Substitutions in an antibody against GabR

The antibody covers a surface of helices, strands and connecting loops on the GntR-type helix-turn-helix domain of GabR, a transcriptional regulator from Bacillus subtilis. Leucines lie there among charged and polar side chains. Every structure and outcome here comes from computer prediction, with nothing measured in a laboratory.

Target sequence: DYIYQQIYQKLKKEILSRNLLPHSKVPSKRELAENLKVSVNSVNSAYQQLLAEGYLYAIERKGFFVEEL

Starting antibody variable domains: VH: QVQLVESGGGVVRPGRSLRLSCAASGFTFSDYDFNWVRQAPGKGLEWVAYIMPVPSATYYRDSVKGRFTISRDDSKNTLYLQMNSLRTEDTAVYYCARVIDGGGRLGSFSRAMAVWGLGTTVTVSS VL: DIVMTQSPLSLSVTPGEPASISCRSSQSLDFLGIISLLDWYLQKPGHSPQLLIYLASNRASGVPDRFSGSGSGTEYTLKISRVEAEDVGVYYCMQGLKVPFTFGQGTKLEIK

Folding the sequences together gives this model.
Amino acid sequence: DYIYQQIYQKLKKEILSRNLLPHSKVPSKRELAENLKVSVNSVNSAYQQLLAEGYLYAIERKGFFVEEL
Amino acid sequence: QVQLVESGGGVVRPGRSLRLSCAASGFTFSDYDFNWVRQAPGKGLEWVAYIMPVPSATYYRDSVKGRFTISRDDSKNTLYLQMNSLRTEDTAVYYCARVIDGGGRLGSFSRAMAVWGLGTTVTVSS
Amino acid sequence: DIVMTQSPLSLSVTPGEPASISCRSSQSLDFLGIISLLDWYLQKPGHSPQLLIYLASNRASGVPDRFSGSGSGTEYTLKISRVEAEDVGVYYCMQGLKVPFTFGQGTKLEIK
Repeated sequence: DYIYQQIYQKLKKEILSRNLLPHSKVPSKRELAENLKVSVNSVNSAYQQLLAEGYLYAIERKGFFVEEL
Repeated sequence: QVQLVESGGGVVRPGRSLRLSCAASGFTFSDYDFNWVRQAPGKGLEWVAYIMPVPSATYYRDSVKGRFTISRDDSKNTLYLQMNSLRTEDTAVYYCARVIDGGGRLGSFSRAMAVWGLGTTVTVSS
Repeated sequence: DIVMTQSPLSLSVTPGEPASISCRSSQSLDFLGIISLLDWYLQKPGHSPQLLIYLASNRASGVPDRFSGSGSGTEYTLKISRVEAEDVGVYYCMQGLKVPFTFGQGTKLEIK
């Protein structure tokens, strides 16, 4: 429900504050879901929104990375 | 066995250049982030520079920005530090260090340095 | 820059007794509300640094369980439950949250 929005906002905050440096690799969806104790689907929704809004980018077979804004 | 070995240190006059190399073995070099960390004689540890694997991004302490360049050659499993316009305050033992494996416990967010080289000494004096 | 302040700067410990080292940061090192980007290293005399603890409380591979780390926010502690002769050296905390990454000034541990 709004769980994915909370994940999205937390990650966005860390990106905008530069605690997540540009080009840093973010954890796999499964790893983050396990540590936040949420569903993988919620993490996927958050990652997809961050991708769509240009906060993350993907490299095939490598994972997700923080965009330079 | 996982290993990092630095080389290229020496004694130089101020204003000169040196290139440090860090030869890596025993692991997949292209998967890891690396740092250079230095230690002046009798002093504590000081972070110098950081490089990510793909895409390569680099970060420096302010006092070396514009003078030092960290780089990597994944085909040779080697990390470099090009040090230009050297100053006496750059005198230190220089370590290369591999950042921890990113698996589990959100380790991909960690910048902890799990493997260190033996260090190479740079002395800048008149 | 985040300033890291260690205390004490030096301590002398009888073998078999506990030791505790504090590290304070000028800013919170908390990240995502669930981890802290604070690491501990030991540099034994004449050696390169070695990682002891990462993310405040996780022991690095091969580190004995007598070492433990704790803390969050701006205050962190490294504890050695029973000091051994091989634990002699200088201990450093490091923050990995913001560039420039910064170390504490070091704590020298000696055997009494």

Numbering runs sequentially along each chain, without an antibody numbering scheme. Antibody residues are marked heavy-chain or light-chain, and numbered residues without either label belong to the target. Each variant is made from and compared with the working design, the best one so far.

At the start, the second heavy-chain binding loop, CDR-H2, lies over L21, H23, S24 and Y57, while CDR-H3 covers the area around P27, E31 and N35. The light-chain loops reach the helix bearing E14 and the loop from N19 to L21.

1. What happens with P to Y at heavy-chain position 53 and R to P at heavy-chain position 105? Predicted affinity decreases. Neither residue at 53 makes steady contact, and both at 105 only graze E31 and N35. Elsewhere, some contacts form, but light-chain K98 loses its hydrogen bond to N19 and heavy-chain Y59 stops packing against L21. Proline restricts the backbone, so removing one and adding another may act through loop shape.

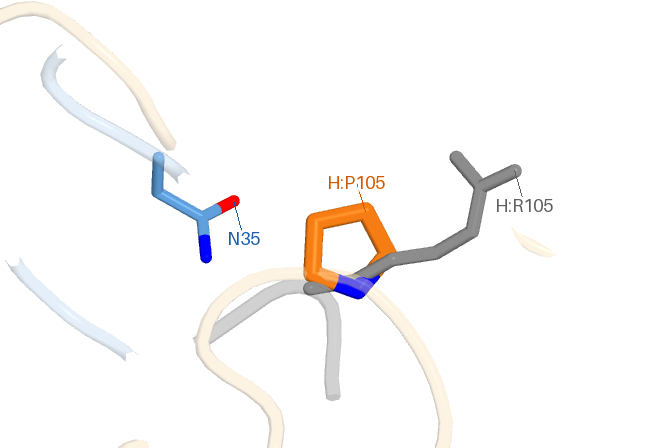
R to P at heavy-chain position 105 near target N35, with the old side chain gray, the new one orange and the target blue. Only one of the repeated predictions is pictured each time, with dashes for its possible hydrogen bonds; the description keeps to bonds found in a majority of the models.

2. How does the design respond to M to I at heavy-chain position 52 and P to R at heavy-chain position 55? The pair is predicted to boost binding and enters the working design. Isoleucine keeps methionine's contacts with H23 and S24 but gives up L21. Arginine rests against H23 and Y57 as proline did and adds a salt bridge to E67, while heavy-chain V54 gains Y57 and F65. The charge pair and extra packing on the strands plausibly help, though neither substitution is tested alone.

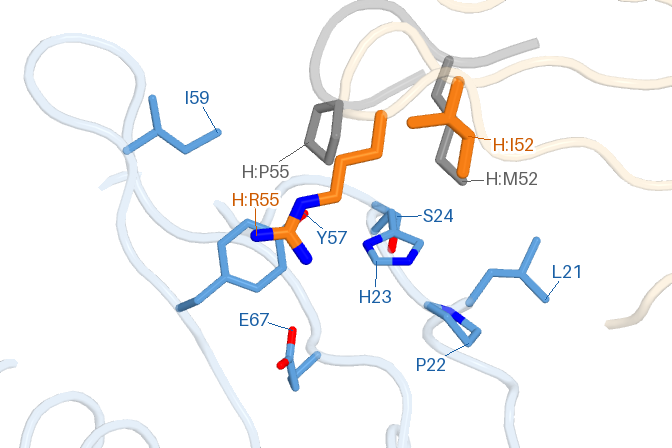
M to I at heavy-chain position 52 and P to R at heavy-chain position 55, with target L21, H23, S24, Y57 and E67.

3. What follows from R to P at heavy-chain position 105 with K to Q at light-chain position 98? Predicted affinity decreases, so both are set aside. Proline, like arginine, only brushes E31 and N35. Glutamine keeps lysine's hydrogen bond to N19 but loses the one to the S17 backbone. That loss, or heavy-chain S108 leaving P27, may outweigh new hydrogen bonds from CDR-H3 to E31.

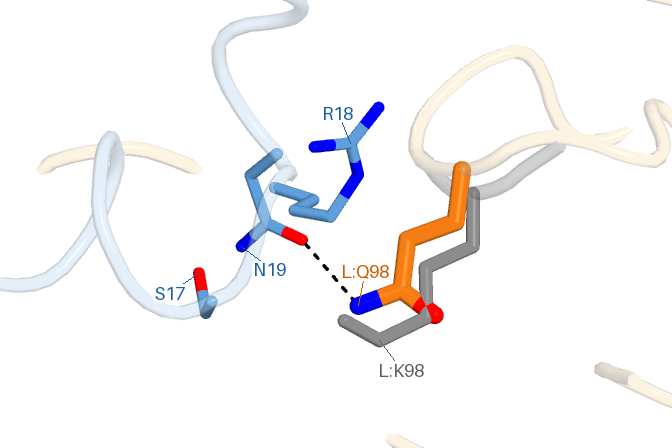
K to Q at light-chain position 98, with target S17, R18 and N19.

4. On the current working design, what comes of P to Y at heavy-chain position 53 and R to P at heavy-chain position 105? They are again predicted to diminish binding. Tyrosine now reaches K62 and F65, where proline had no lasting contact, and position 105 stays marginal. However, heavy-chain R55 loses H23, and heavy-chain R111 loses a hydrogen bond to the N19 backbone. New packing can evidently come with costs elsewhere.

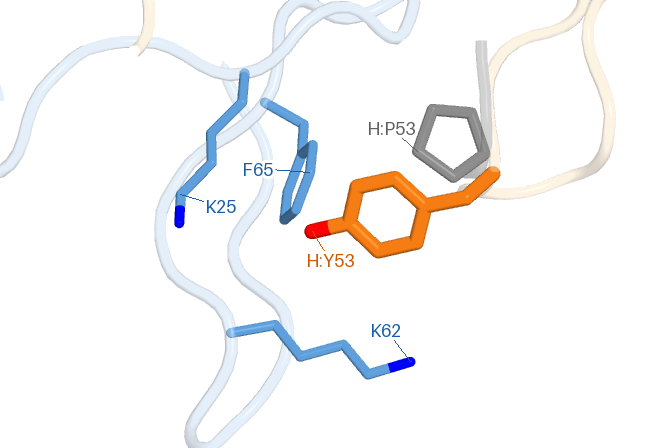
P to Y at heavy-chain position 53, with target K25, K62 and F65.

5. What about G to S at heavy-chain position 103 and G to A at heavy-chain position 107? Predicted affinity is about the same, and the glycines stay. Serine gains a faint contact with E31, which alanine skims just as glycine did. These small additions seem to fit without burying much surface.

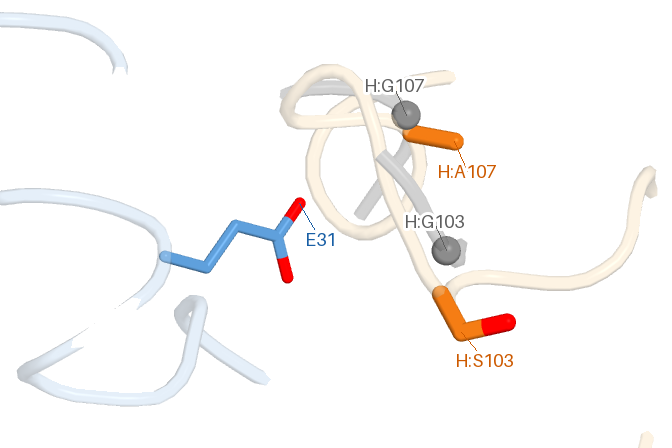
G to S at heavy-chain position 103 and G to A at heavy-chain position 107, with target E31.

6. How does R to P at heavy-chain position 105 fare alongside F to L at light-chain position 31? Predicted affinity increases, and both are carried forward. Leucine meets E14, N19 and L20 as phenylalanine did, and proline remains at the fringe of E31 and N35. The contacts do not explain the gain. The smaller leucine may fit better, but its effect cannot be separated from the proline's.

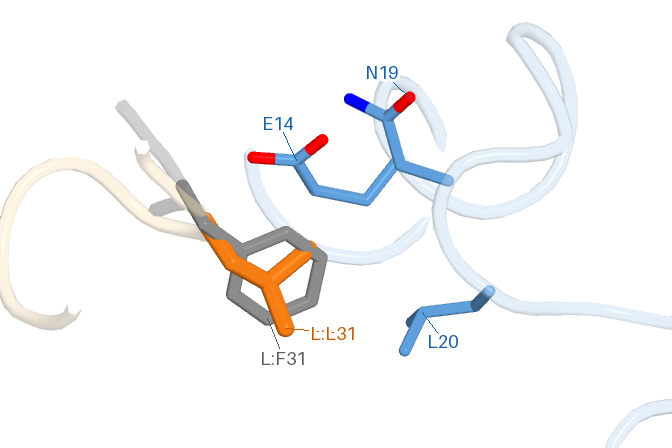
F to L at light-chain position 31, with target E14, N19 and L20.

7. What is the effect of S to W at heavy-chain position 108 and F to R at heavy-chain position 109? This variant is predicted to diminish binding. Tryptophan lies against L20, P27 and L32, where serine made only light contact. Arginine abandons phenylalanine's packing with L20, V26 and P27 and merely grazes K25, while heavy-chain L106 loses P27 and its backbone hydrogen bond to E31. A charge probably suits this nonpolar patch poorly, and tryptophan may crowd the loop.

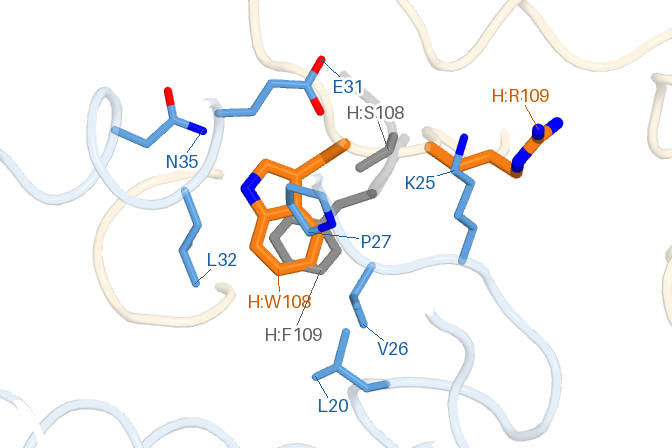
S to W at heavy-chain position 108 and F to R at heavy-chain position 109, with target L20, K25, V26, P27 and L32.

8. Where do R to K at heavy-chain position 55 and L to R at heavy-chain position 106 lead? Predicted affinity decreases. Lysine retains H23 but loses Y57 and the E67 salt bridge, despite its positive charge. Leucine had nestled among P27, E31, L32 and N35, its backbone bonded to E31, whereas the new arginine finds no steady partner. Either loss could account for the result.

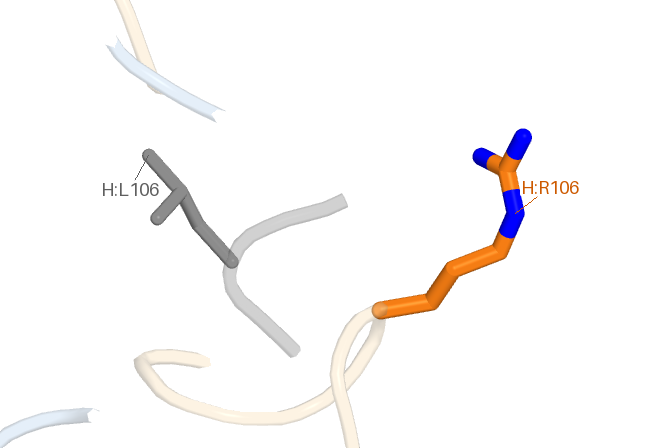
L to R at heavy-chain position 106, with the old binder laid onto the new pose and no target residue near enough to draw.

9. What results from R to F at heavy-chain position 111 and K to Q at light-chain position 98? Predicted binding is essentially unchanged, and neither is kept. Phenylalanine preserves arginine's contact with L21 and adds S24, but heavy-chain I52 loses S24, perhaps an even trade. Glutamine here maintains the hydrogen bonds to both S17 and N19.

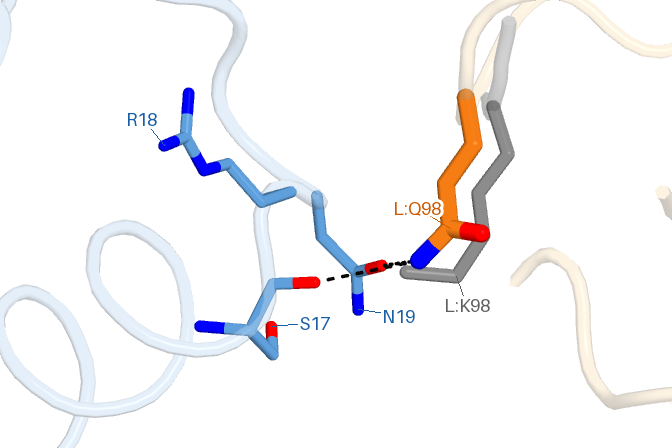
K to Q at light-chain position 98, beside target S17, R18 and N19.

10. How do L to G at heavy-chain position 106 and K to Q at light-chain position 98 play out? Together they are predicted to diminish binding. Glycine has no side chain to replace leucine's packing on P27 and the adjoining helix, and the loop forms backbone hydrogen bonds to K25 instead. Glutamine holds N19 but loses S17. The missing leucine is a likely cause, though both substitutions may contribute.

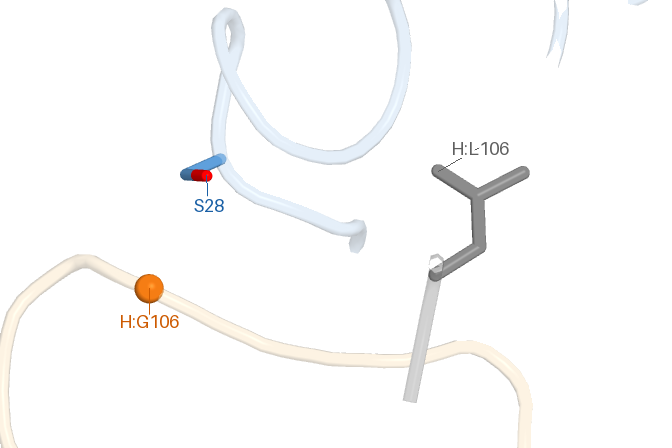
L to G at heavy-chain position 106 near target S28, with the old binder laid onto the new pose.

11. What do I to P at heavy-chain position 52 and P to Y at heavy-chain position 53 bring? Predicted affinity decreases. Proline keeps isoleucine's contact with H23 but not S24, and tyrosine again reaches K62 and F65. Heavy-chain V54 trades Y57 for H23, and heavy-chain Y59 loses L21. Moving the proline may reshape CDR-H2 enough to spoil its fit.

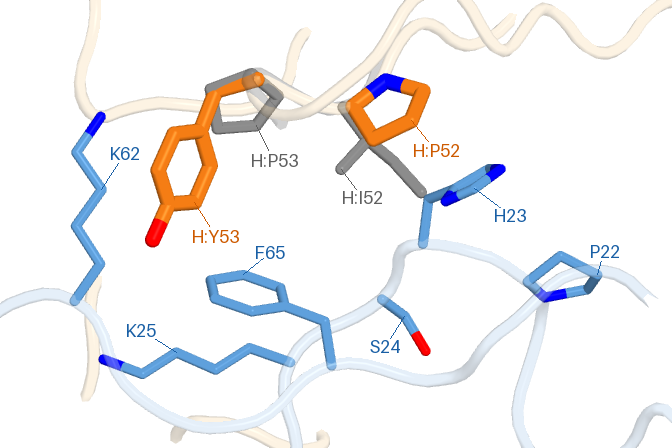
I to P at heavy-chain position 52 and P to Y at heavy-chain position 53, with target H23, S24, K62 and F65.

12. What happens with P to T at heavy-chain position 105 and L to Y at heavy-chain position 106? The combination is predicted to diminish binding. Threonine is peripheral, like proline, and only brushes N35. Tyrosine packs against N35 and hydrogen-bonds to its backbone, but forfeits leucine's contacts with P27, E31 and L32. The ring may be too large for leucine's place.

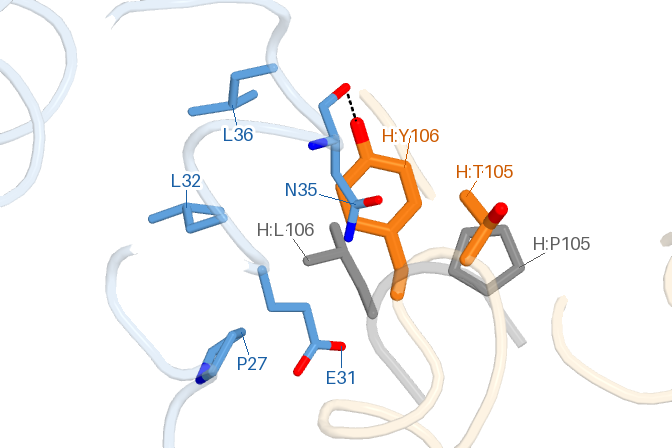
P to T at heavy-chain position 105 and L to Y at heavy-chain position 106, with target P27, E31, L32 and N35.

13. How does a variant with P to S at heavy-chain position 105 and K to Q at light-chain position 98 compare? Predicted affinity holds roughly level, so the working design stands. Serine skims E31 and N35 as proline did. Glutamine keeps lysine's hydrogen bonds to S17 and N19 and also packs against N19. Neither the proline nor the lysine appears essential here.

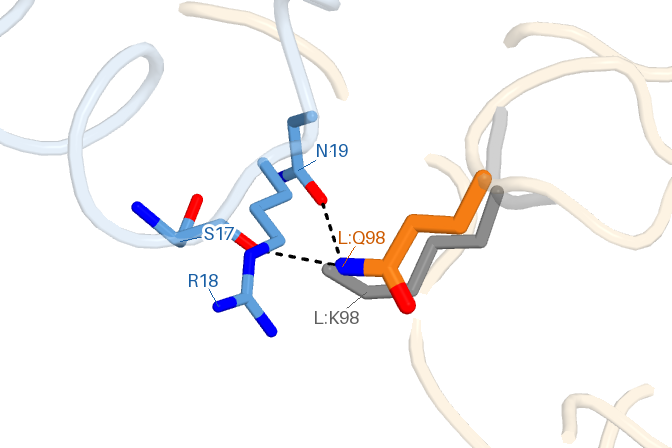
K to Q at light-chain position 98, near target S17, R18 and N19.

14. What comes of F to L at heavy-chain position 109 and D to V at light-chain position 30? Predicted affinity increases slightly, and both join the working design. Leucine keeps P27 but lets go of L20 and V26, while valine, like aspartate, hardly reaches E14. Heavy-chain S108 gains a hydrogen bond to E31, and light-chain I34 gains contact with N35. These additions may help, as may removing a negative charge near E14, but the contributions cannot be separated.

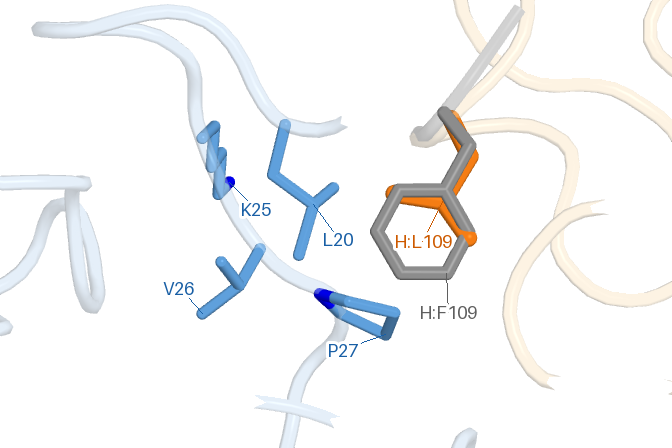
F to L at heavy-chain position 109, with target L20, K25, V26 and P27.

Variant 14 is the best overall, with predicted binding far better than at the start. It combines heavy-chain I52, R55, P105 and L109 with light-chain V30 and L31.

Final sequences: VH: QVQLVESGGGVVRPGRSLRLSCAASGFTFSDYDFNWVRQAPGKGLEWVAYIIPVRSATYYRDSVKGRFTISRDDSKNTLYLQMNSLRTEDTAVYYCARVIDGGGPLGSLSRAMAVWGLGTTVTVSS VL: DIVMTQSPLSLSVTPGEPASISCRSSQSLVLLGIISLLDWYLQKPGHSPQLLIYLASNRASGVPDRFSGSGSGTEYTLKISRVEAEDVGVYYCMQGLKVPFTFGQGTKLEIK

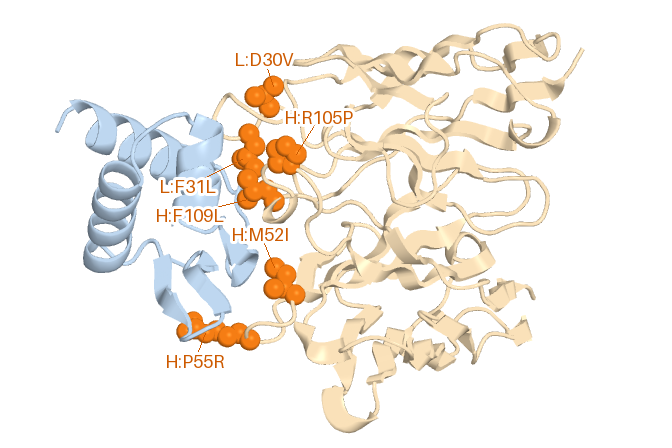
The final complex, with the target pale blue, the binder pale orange and side chains that differ from the start as orange spheres.

On this target, the predictions favor medium-sized nonpolar side chains supported by well-placed polar contacts. Beside the strands, they favor isoleucine at heavy-chain position 52 against H23 and S24, valine at 54 against Y57, I59 and F65, and arginine at 55 reaching E67. In CDR-H3, they favor leucine at heavy-chain position 106 among P27, E31, L32 and N35, with a nonpolar residue at 109 covering P27. Leucines at light-chain positions 31 and 32 cover the area around E14, and light-chain position 98 is best served by a hydrogen-bond donor that reaches both S17 and N19.

Because substitutions come in pairs, the warnings are inferences. The predictions disfavor arginine, glycine or tyrosine at heavy-chain position 106, tyrosine at 53, proline at 52, lysine at 55, and tryptophan at 108 combined with arginine at 109. More broadly, they caution against adding a bulky side chain that gains contacts while its neighbors lose theirs.